# Mutating a helical minibinder against an HTH hxlR-type protein

The binder covered a mixed surface on an HTH hxlR-type domain-containing protein: exposed helical residues, aromatic side chains from nearby strands, and lysine-rich loops. Its first helix made the contacts. Every structure and binding outcome here was computed, and none was measured.

Target sequence: MKEIQHRSDCPIAYSLDYLGDKWIILILRDLIFTSKSSYGDFLSSGEKIATNILADRLKLLEANGFIKSSVSPEKKNKFIYNLTEKSIDLIPLIVELMIWGSKYDSYPIKEAVKKLEKDKEGTIREIREKLLQRLKSDAPAK

Starting binder, 82 residues: SLSPAEQERERLEDREYELRLDISWGFDEIEVLADDFIQALEESGGKYAEELRADFERKLQRVKARIVSLQAQRAEVLRRLQ

In silico complex, binder last:
Amino acid sequence: MKEIQHRSDCPIAYSLDYLGDKWIILILRDLIFTSKSSYGDFLSSGEKIATNILADRLKLLEANGFIKSSVSPEKKNKFIYNLTEKSIDLIPLIVELMIWGSKYDSYPIKEAVKKLEKDKEGTIREIREKLLQRLKSDAPAK
Amino acid sequence: SLSPAEQERERLEDREYELRLDISWGFDEIEVLADDFIQALEESGGKYAEELRADFERKLQRVKARIVSLQAQRAEVLRRLQ
Repeated sequence: MKEIQHRSDCPIAYSLDYLGDKWIILILRDLIFTSKSSYGDFLSSGEKIATNILADRLKLLEANGFIKSSVSPEKKNKFIYNLTEKSIDLIPLIVELMIWGSKYDSYPIKEAVKKLEKDKEGTIREIREKLLQRLKSDAPAK
Repeated sequence: SLSPAEQERERLEDREYELRLDISWGFDEIEVLADDFIQALEESGGKYAEELRADFERKLQRVKARIVSLQAQRAEVLRRLQ
């Protein structure tokens, strides 16, 4: 587990000590916008994260209160992850990254972005409510 | 505040939890390796099947060996927690 040393009292700098890593942001993306919830799910994402990096980032996220592990309701030996309230508060930031990226990439607009453009605040509220309910209902691994 | 004995027990419980995660992640990795191998066979139309299988088996054996090592470590932690 990596200790975070904060270099200044700037709130943006503090945030970047956690969020200044693309793999952290991509794991949060998967947890926010998809049904992905397990190590295997994140490992199979299209950006092809290395196993040691994924393990390290999940341990860092859990140790710092961004995610919480639970035992899968389907398989007792399988762990799944949920965002904590601390990380659910990041949904608006990740949404803005998605909107900005979609504006400047060359790919067709995704359905998730179309929904956000139609009703950003309502879509964020739906995602937040769903994730909070999952957090309450899953059995803790530890 | 925790006594030294209570601190040691808490460290062992944390270690046991971390070992359970690592073991579970190993099994998750095996599933991904198998899916990747099947996808590579399909994308190549069966071309290079022997090379693809050898690569998959090499990676699979490494993950299996790691799981066995982790399971032995977990067994020792559980023994100390008795």

A script chose the mutations and applied each set to the working design, meaning the best one so far. Mutated residues always belong to the binder, and their contact partners to the target.

## R20Q, D22L, S24E and E31W

R20 and S24 rested on target F79, and S24 also hydrogen-bonded to the N77 backbone. D22 formed a salt bridge with K59, while E31 grazed K75 and K78. For this mutant, predicted binding was much lower. No reliable bound structure emerged. Losing polar contacts may have mattered, but no single mutation could be blamed.

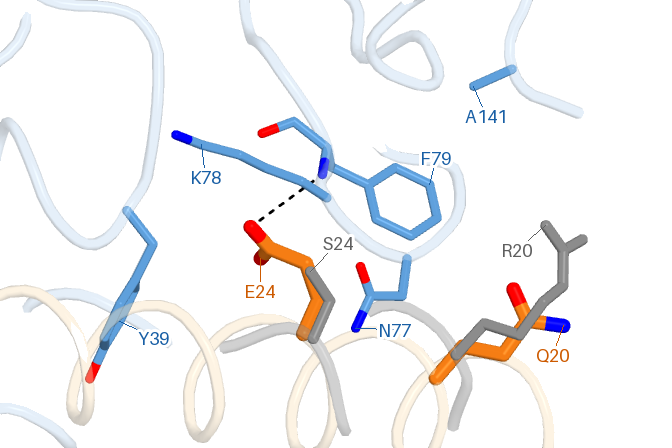
S24E and R20Q near target N77, K78 and F79, with old side chains gray, new ones orange and target residues blue. Each close-up shows one of several predicted models, with close polar atoms joined by dashes; a bond that most other predictions lack is treated as absent in the text.

## D14E and A75E

D14 paired with target K142, and A75, on the second helix, had no lasting contact. Owing to these mutations, the modelled complex strengthened, and both were carried forward. E14 kept the salt bridge and E75 stayed off the interface, so the contacts did not explain the gain.

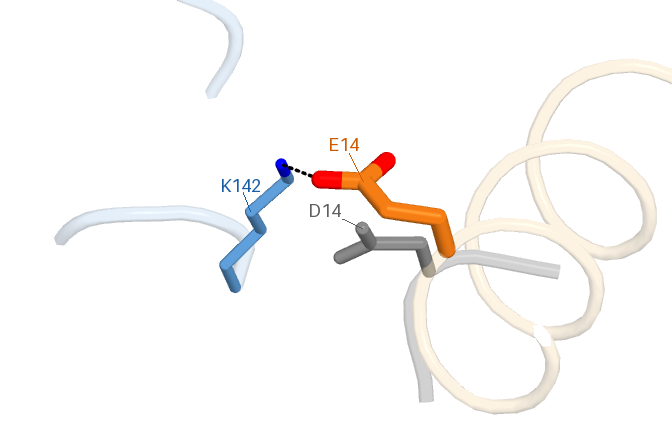
D14E beside target K142.

## D28L and V32K

D28 lay against target Y39 and G40, hydrogen-bonding to the G40 backbone, while V32 touched G40 and L43. The binder was changed by D28L and V32K, and severe impairment of predicted binding followed. Its position became uncertain. Leucine's side chain cannot hydrogen-bond, and lysine put a charge at a nonpolar contact, so either could have been responsible.

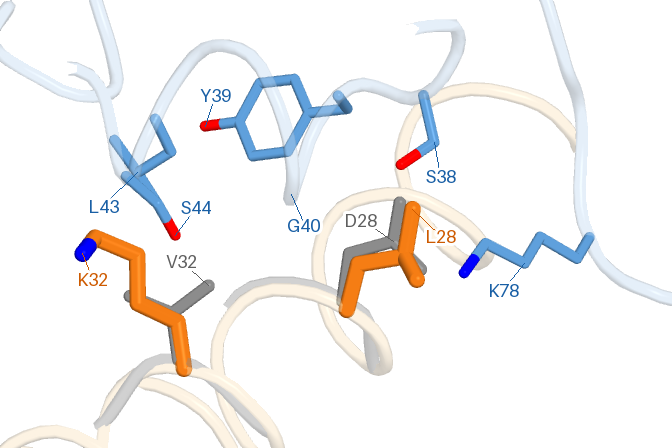
D28L and V32K overlaid on the earlier pose, near target Y39, G40 and L43.

## E14L, Y17H, E18Y and E29R

E14 paired with target K142, Y17 hydrogen-bonded to E62 and S69, E18 had no regular partner, and E29 lay on L43 and T51. Introducing these mutations gave a decline in predicted binding. L14 lost the salt bridge, H17 held only E62, and R29 only T51. Y18 picked up K59, apparently too little to compensate.

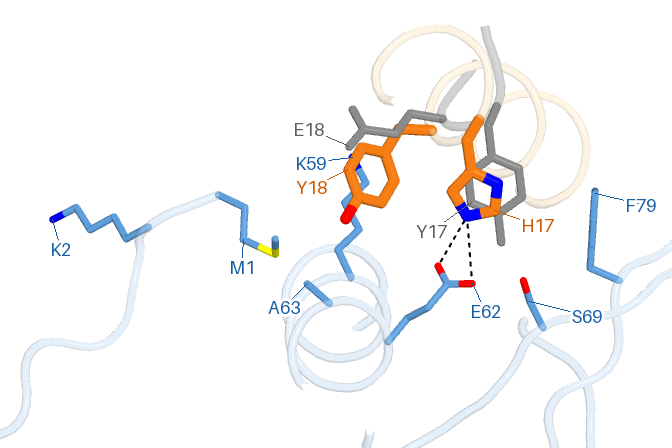
Y17H and E18Y near target K59, E62 and S69.

## E14M, Y17F, E18A and D28V

E14 bridged to target K142, Y17 bonded to E62 and S69, D28 bonded to G40, and E18 was free. This mutant's affinity was estimated to be far below the working design's. It could not be placed reliably, perhaps because every replacement removed a polar group, including the Y17 hydroxyl.

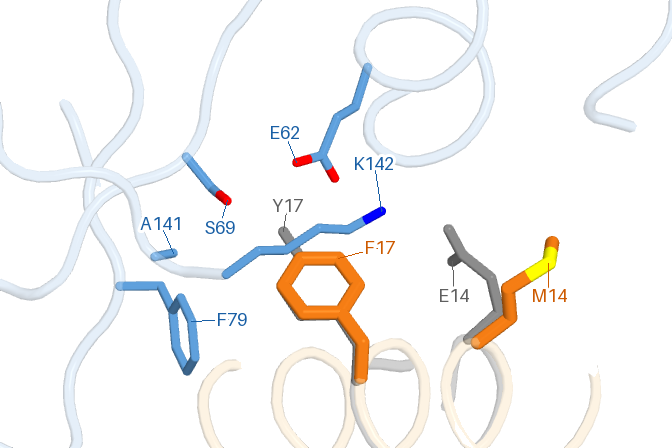
Y17F and E14M overlaid on the earlier pose, near target E62, S69 and K142.

## E14D, E18Y, E29Q and E31Y

E14 and E31 formed salt bridges with target K142 and K75, E29 touched L43 and T51, and E18 had no partner. Probably, these mutations left the binder holding on far less tightly in the model. No dependable complex appeared. Removing acidic groups beside a lysine-rich surface was one plausible cause.

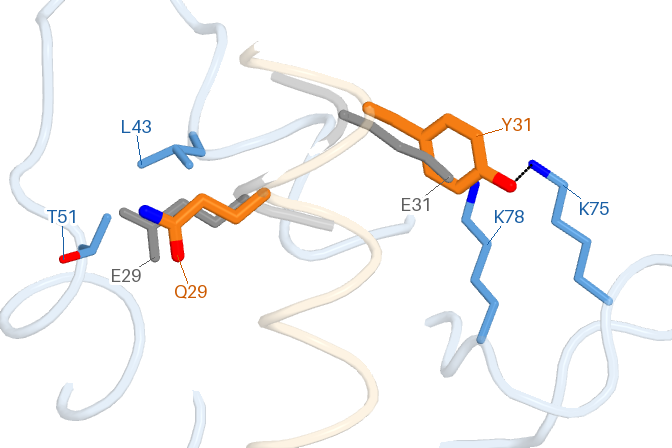
E29Q and E31Y near target L43, T51 and K75.

## E14F, E18L, S24A and E29W

E14 met target K142, S24 met N77 and F79, E29 met L43 and T51, and E18 met nothing consistently. For this mutant, computed binding was much lower. The binding arrangement was unresolved, suggesting that added hydrophobicity did not make up for the polar groups removed.

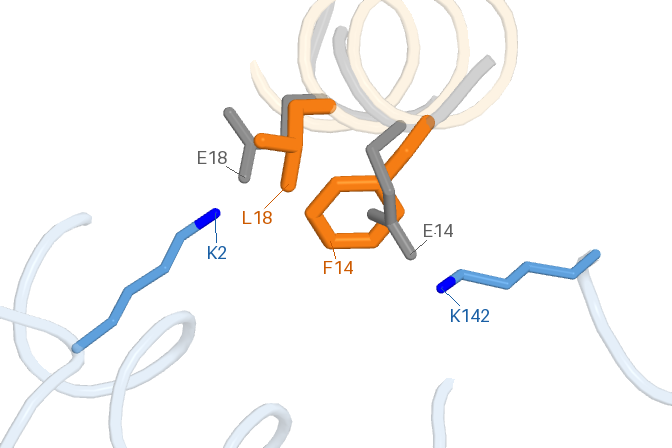
E14F and E18L overlaid on the earlier pose, near target K2 and K142.

## E14K and S24T

E14 paired with target K142, and S24 bonded to the N77 backbone beside F79. Owing to these mutations, the predicted complex weakened sharply. K14 found no partner, and T24 leaned on K78 and F79 without the hydrogen bond. Binder Y17 also lost K142, and binder W25 lost packing against Y81. Charge reversal, the missing bond or both could have been responsible.

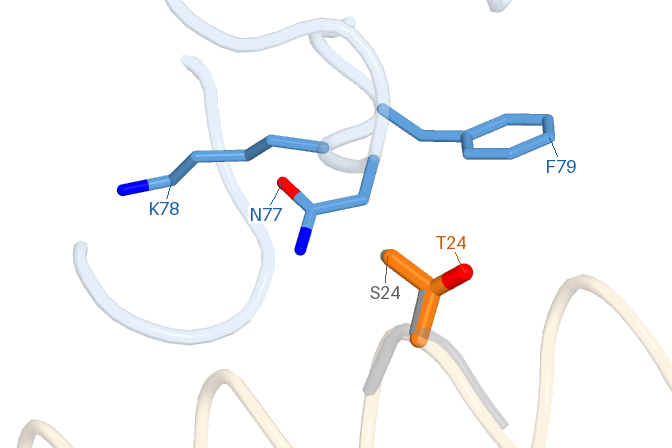
S24T beside target N77, K78 and F79.

## D28E

D28 touched target Y39 and G40 and hydrogen-bonded to the G40 backbone. The binder was changed by D28E alone, and predicted binding was enhanced, so this became the working design. E28 kept those contacts, added hydrogen bonds to S38 and the Y39 backbone, and packed against K78. The extra methylene probably let the carboxylate reach further into the start of a target helix, where exposed backbone NH groups welcome negative charge.

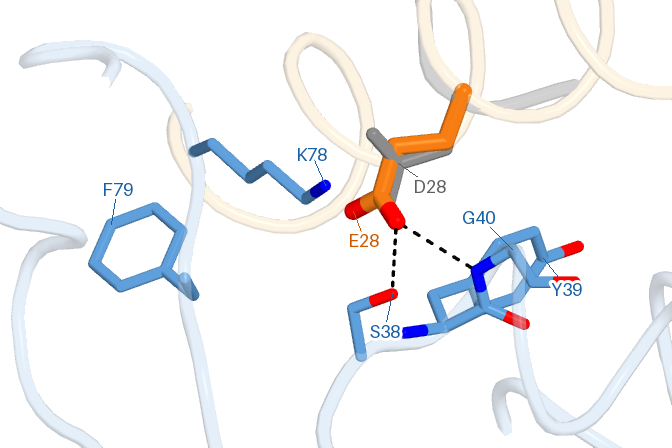
D28E among target S38, Y39, G40 and K78.

## W25E and E29Q

W25 covered target Y39, A55, L58 and K59 and hydrogen-bonded to Y81, while E29 touched L43 and T51. Introducing this pair brought a decline in modelled binding. E25 retained only Y39. Q29 traded L43 for Y39, including a hydrogen bond, and binder Y17 lost E62. Stripping the ring from a largely hydrophobic patch was the likeliest cost, though it was not tested alone.

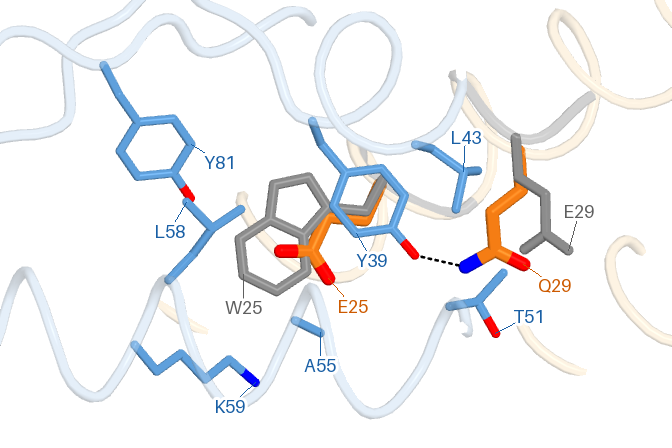
W25E and E29Q near target Y39, T51, A55, L58 and Y81.

## Y17V, D22V, S24T and E29H

Y17 bonded to target E62 and S69, D22 to K59, and S24 to N77, while E29 lay on L43 and T51. The mutant's estimated affinity was far lower than the working design's. T24 kept its hydrogen bond but left F79, and H29 kept both partners. Neither valine made lasting contact, which probably hurt even though binder E18 took over the K59 salt bridge.

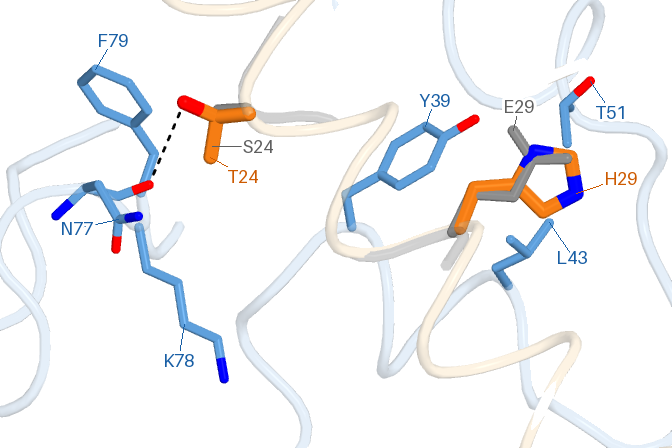
S24T and E29H near target L43, T51, N77 and F79.

## E28R

E28 hydrogen-bonded to target S38 and the Y39 and G40 backbone, alongside K78. Probably, E28R left the binder attached far less tightly, going by the prediction. No trustworthy pose remained. Arginine is a positively charged hydrogen-bond donor, so it likely suited neither the backbone NH groups nor the neighbouring lysine.

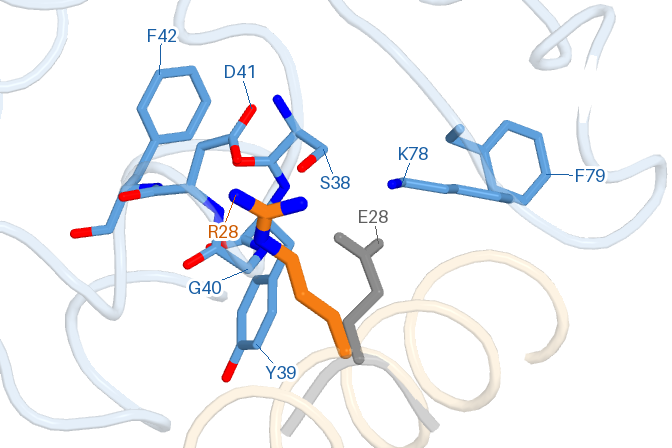
E28R overlaid on the earlier pose, near target S38, Y39, G40 and K78.

## E18Y, S24I, W25V and E29S

E18 by now paired with target K2. S24 held N77 and F79, W25 covered the patch around L58, and E29 touched L43 and T51. For this combination, expected binding was much lower. The model settled on no clear complex, plausibly because several neighbouring contacts were disturbed together.

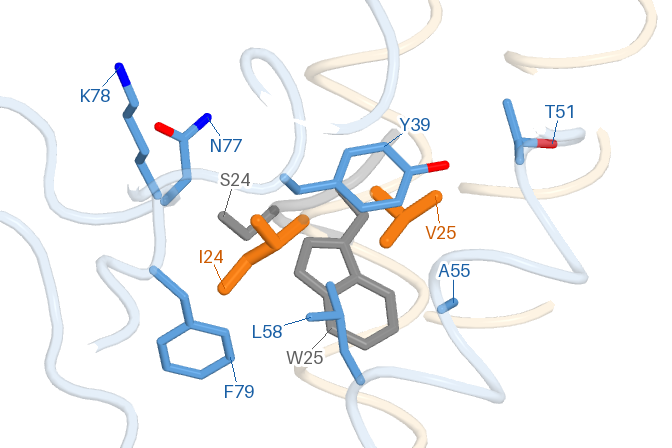
W25V and S24I near target Y39, L58, N77 and F79.

## E18D, R20K, L21F and V32I

E18 bridged to target K2, R20 and L21 rested on F79, and V32 touched G40 and L43. Owing to these mutations, the computed complex weakened greatly. Yet all the replacements kept their partners, and F21 added S69. Elsewhere, binder Y17 lost its bond to S69, E28 its bond to Y39, and E29 its contact with L43. The bulkier residues may have nudged the helix out of place.

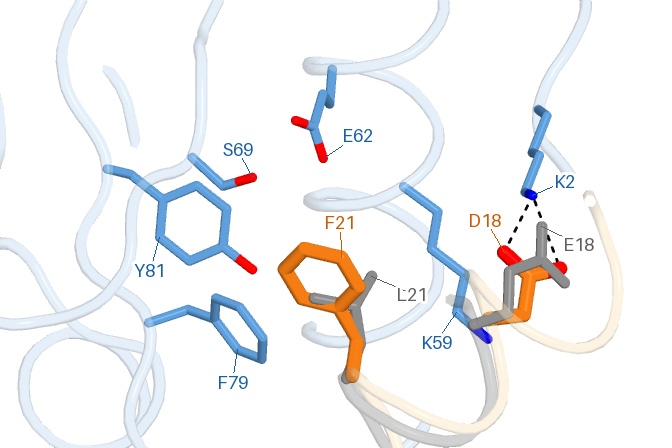
L21F and E18D near target K2, S69 and F79.

## E28R and V32I

E28 bonded to target S38, Y39 and G40, and V32 lay on G40 and L43. The binder was changed at both sites, and major impairment of predicted binding followed. Its placement was again uncertain. E28R had done the same alone, so little could be learned about V32I.

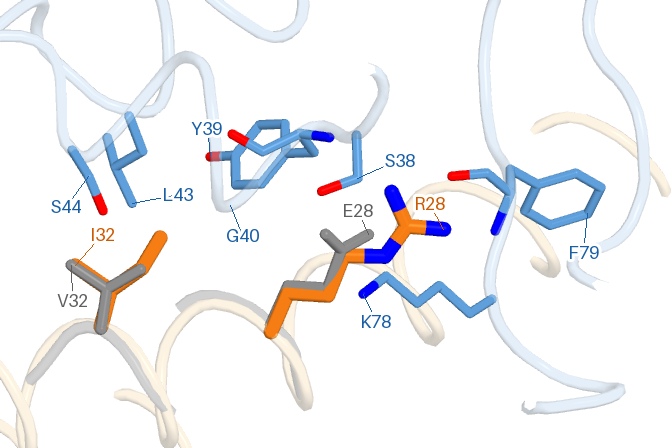
E28R and V32I overlaid on the earlier pose, near target S38, G40 and L43.

## W25Y, F27E, A40E and A65E

W25 covered target Y39, A55, L58 and K59 and bonded to Y81. Binder F27, A40 and A65 had no lasting contacts. Introducing these mutations gave an improvement in predicted binding, and all were kept. Y25 retained every partner except K59, which binder L21 picked up, while E28 lost its bond to the Y39 backbone. E27 only brushed N77, and E40 and E65 stayed clear. Tyrosine may have fitted better, or extra negative charge may have complemented the target's lysines.

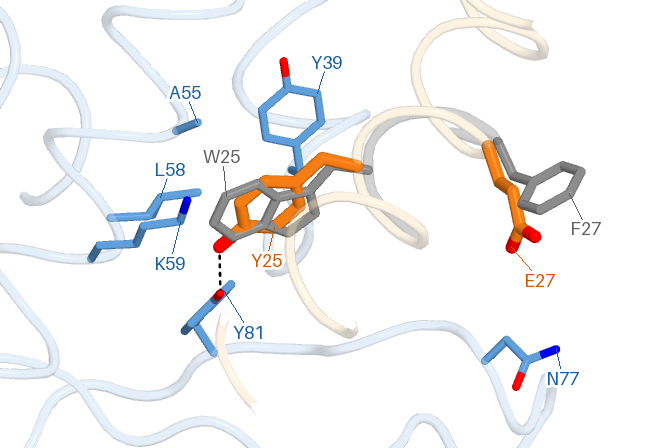
W25Y and F27E near target Y39, L58, N77 and Y81.

## S24I

S24 hydrogen-bonded to the target N77 backbone and rested on F79. The S24I mutant's affinity was estimated to be far below the working design's. I24 touched both residues but could not make the bond, and binder Y17 lost K142. Hydrogen bonds gained by binder E27 and E28 did not rescue it. Since alanine, threonine and glutamate also appeared only in poorer mutants, this site probably wanted both small size and a hydroxyl.

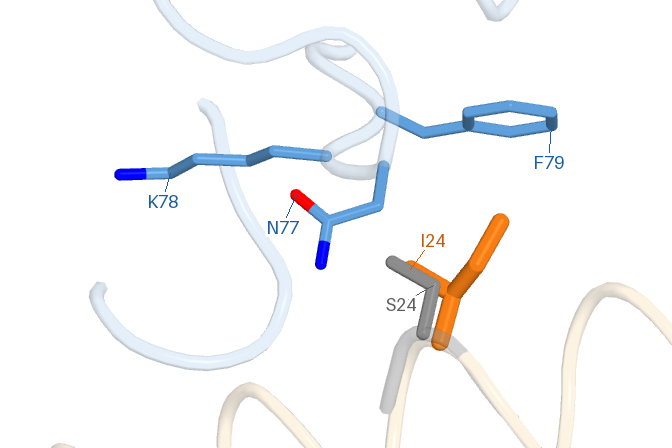
S24I beside target N77, K78 and F79.

## The resulting design

The best design carried D14E, W25Y, F27E, D28E, A40E, A65E and A75E. It had a confidently modelled interface and was predicted to bind far better than the starting binder.

Its sequence: SLSPAEQERERLEEREYELRLDISYGEEEIEVLADDFIQELEESGGKYAEELRADFERKLQRVKERIVSLQAQREEVLRRLQ

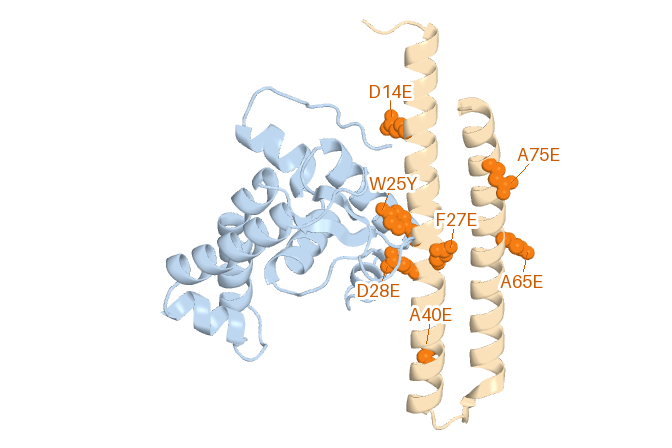
The final complex, with the target pale blue, the binder pale orange and side chains that differ from the start as orange spheres.

## What this target wants from a binder

The clearest preferences came from single mutations. The predictions favored glutamate at binder position 28, facing target S38, Y39 and G40, over aspartate and especially arginine. At 24, they favored serine, bonded to the N77 backbone, over isoleucine.

Evidence elsewhere came from combined mutations. The predictions favored an aromatic hydrogen-bond donor at 25, covering target Y39, A55 and L58 and reaching Y81, and tyrosine at 17 for E62 and S69. Binder R20 and L21 covered target F79, while binder E29 and V32 covered L43. Acidic residues at 14, 18, 22 and 31 met the target's lysines: in the final model, E14 and E18 paired with K2, D22 with K59, and E31 with K75.

Overall, the predictions favored keeping the helix acidic. They argued against positive charge at 28, against trading hydrogen-bonding groups for hydrophobic ones, and against removing the rings at 17 and 25.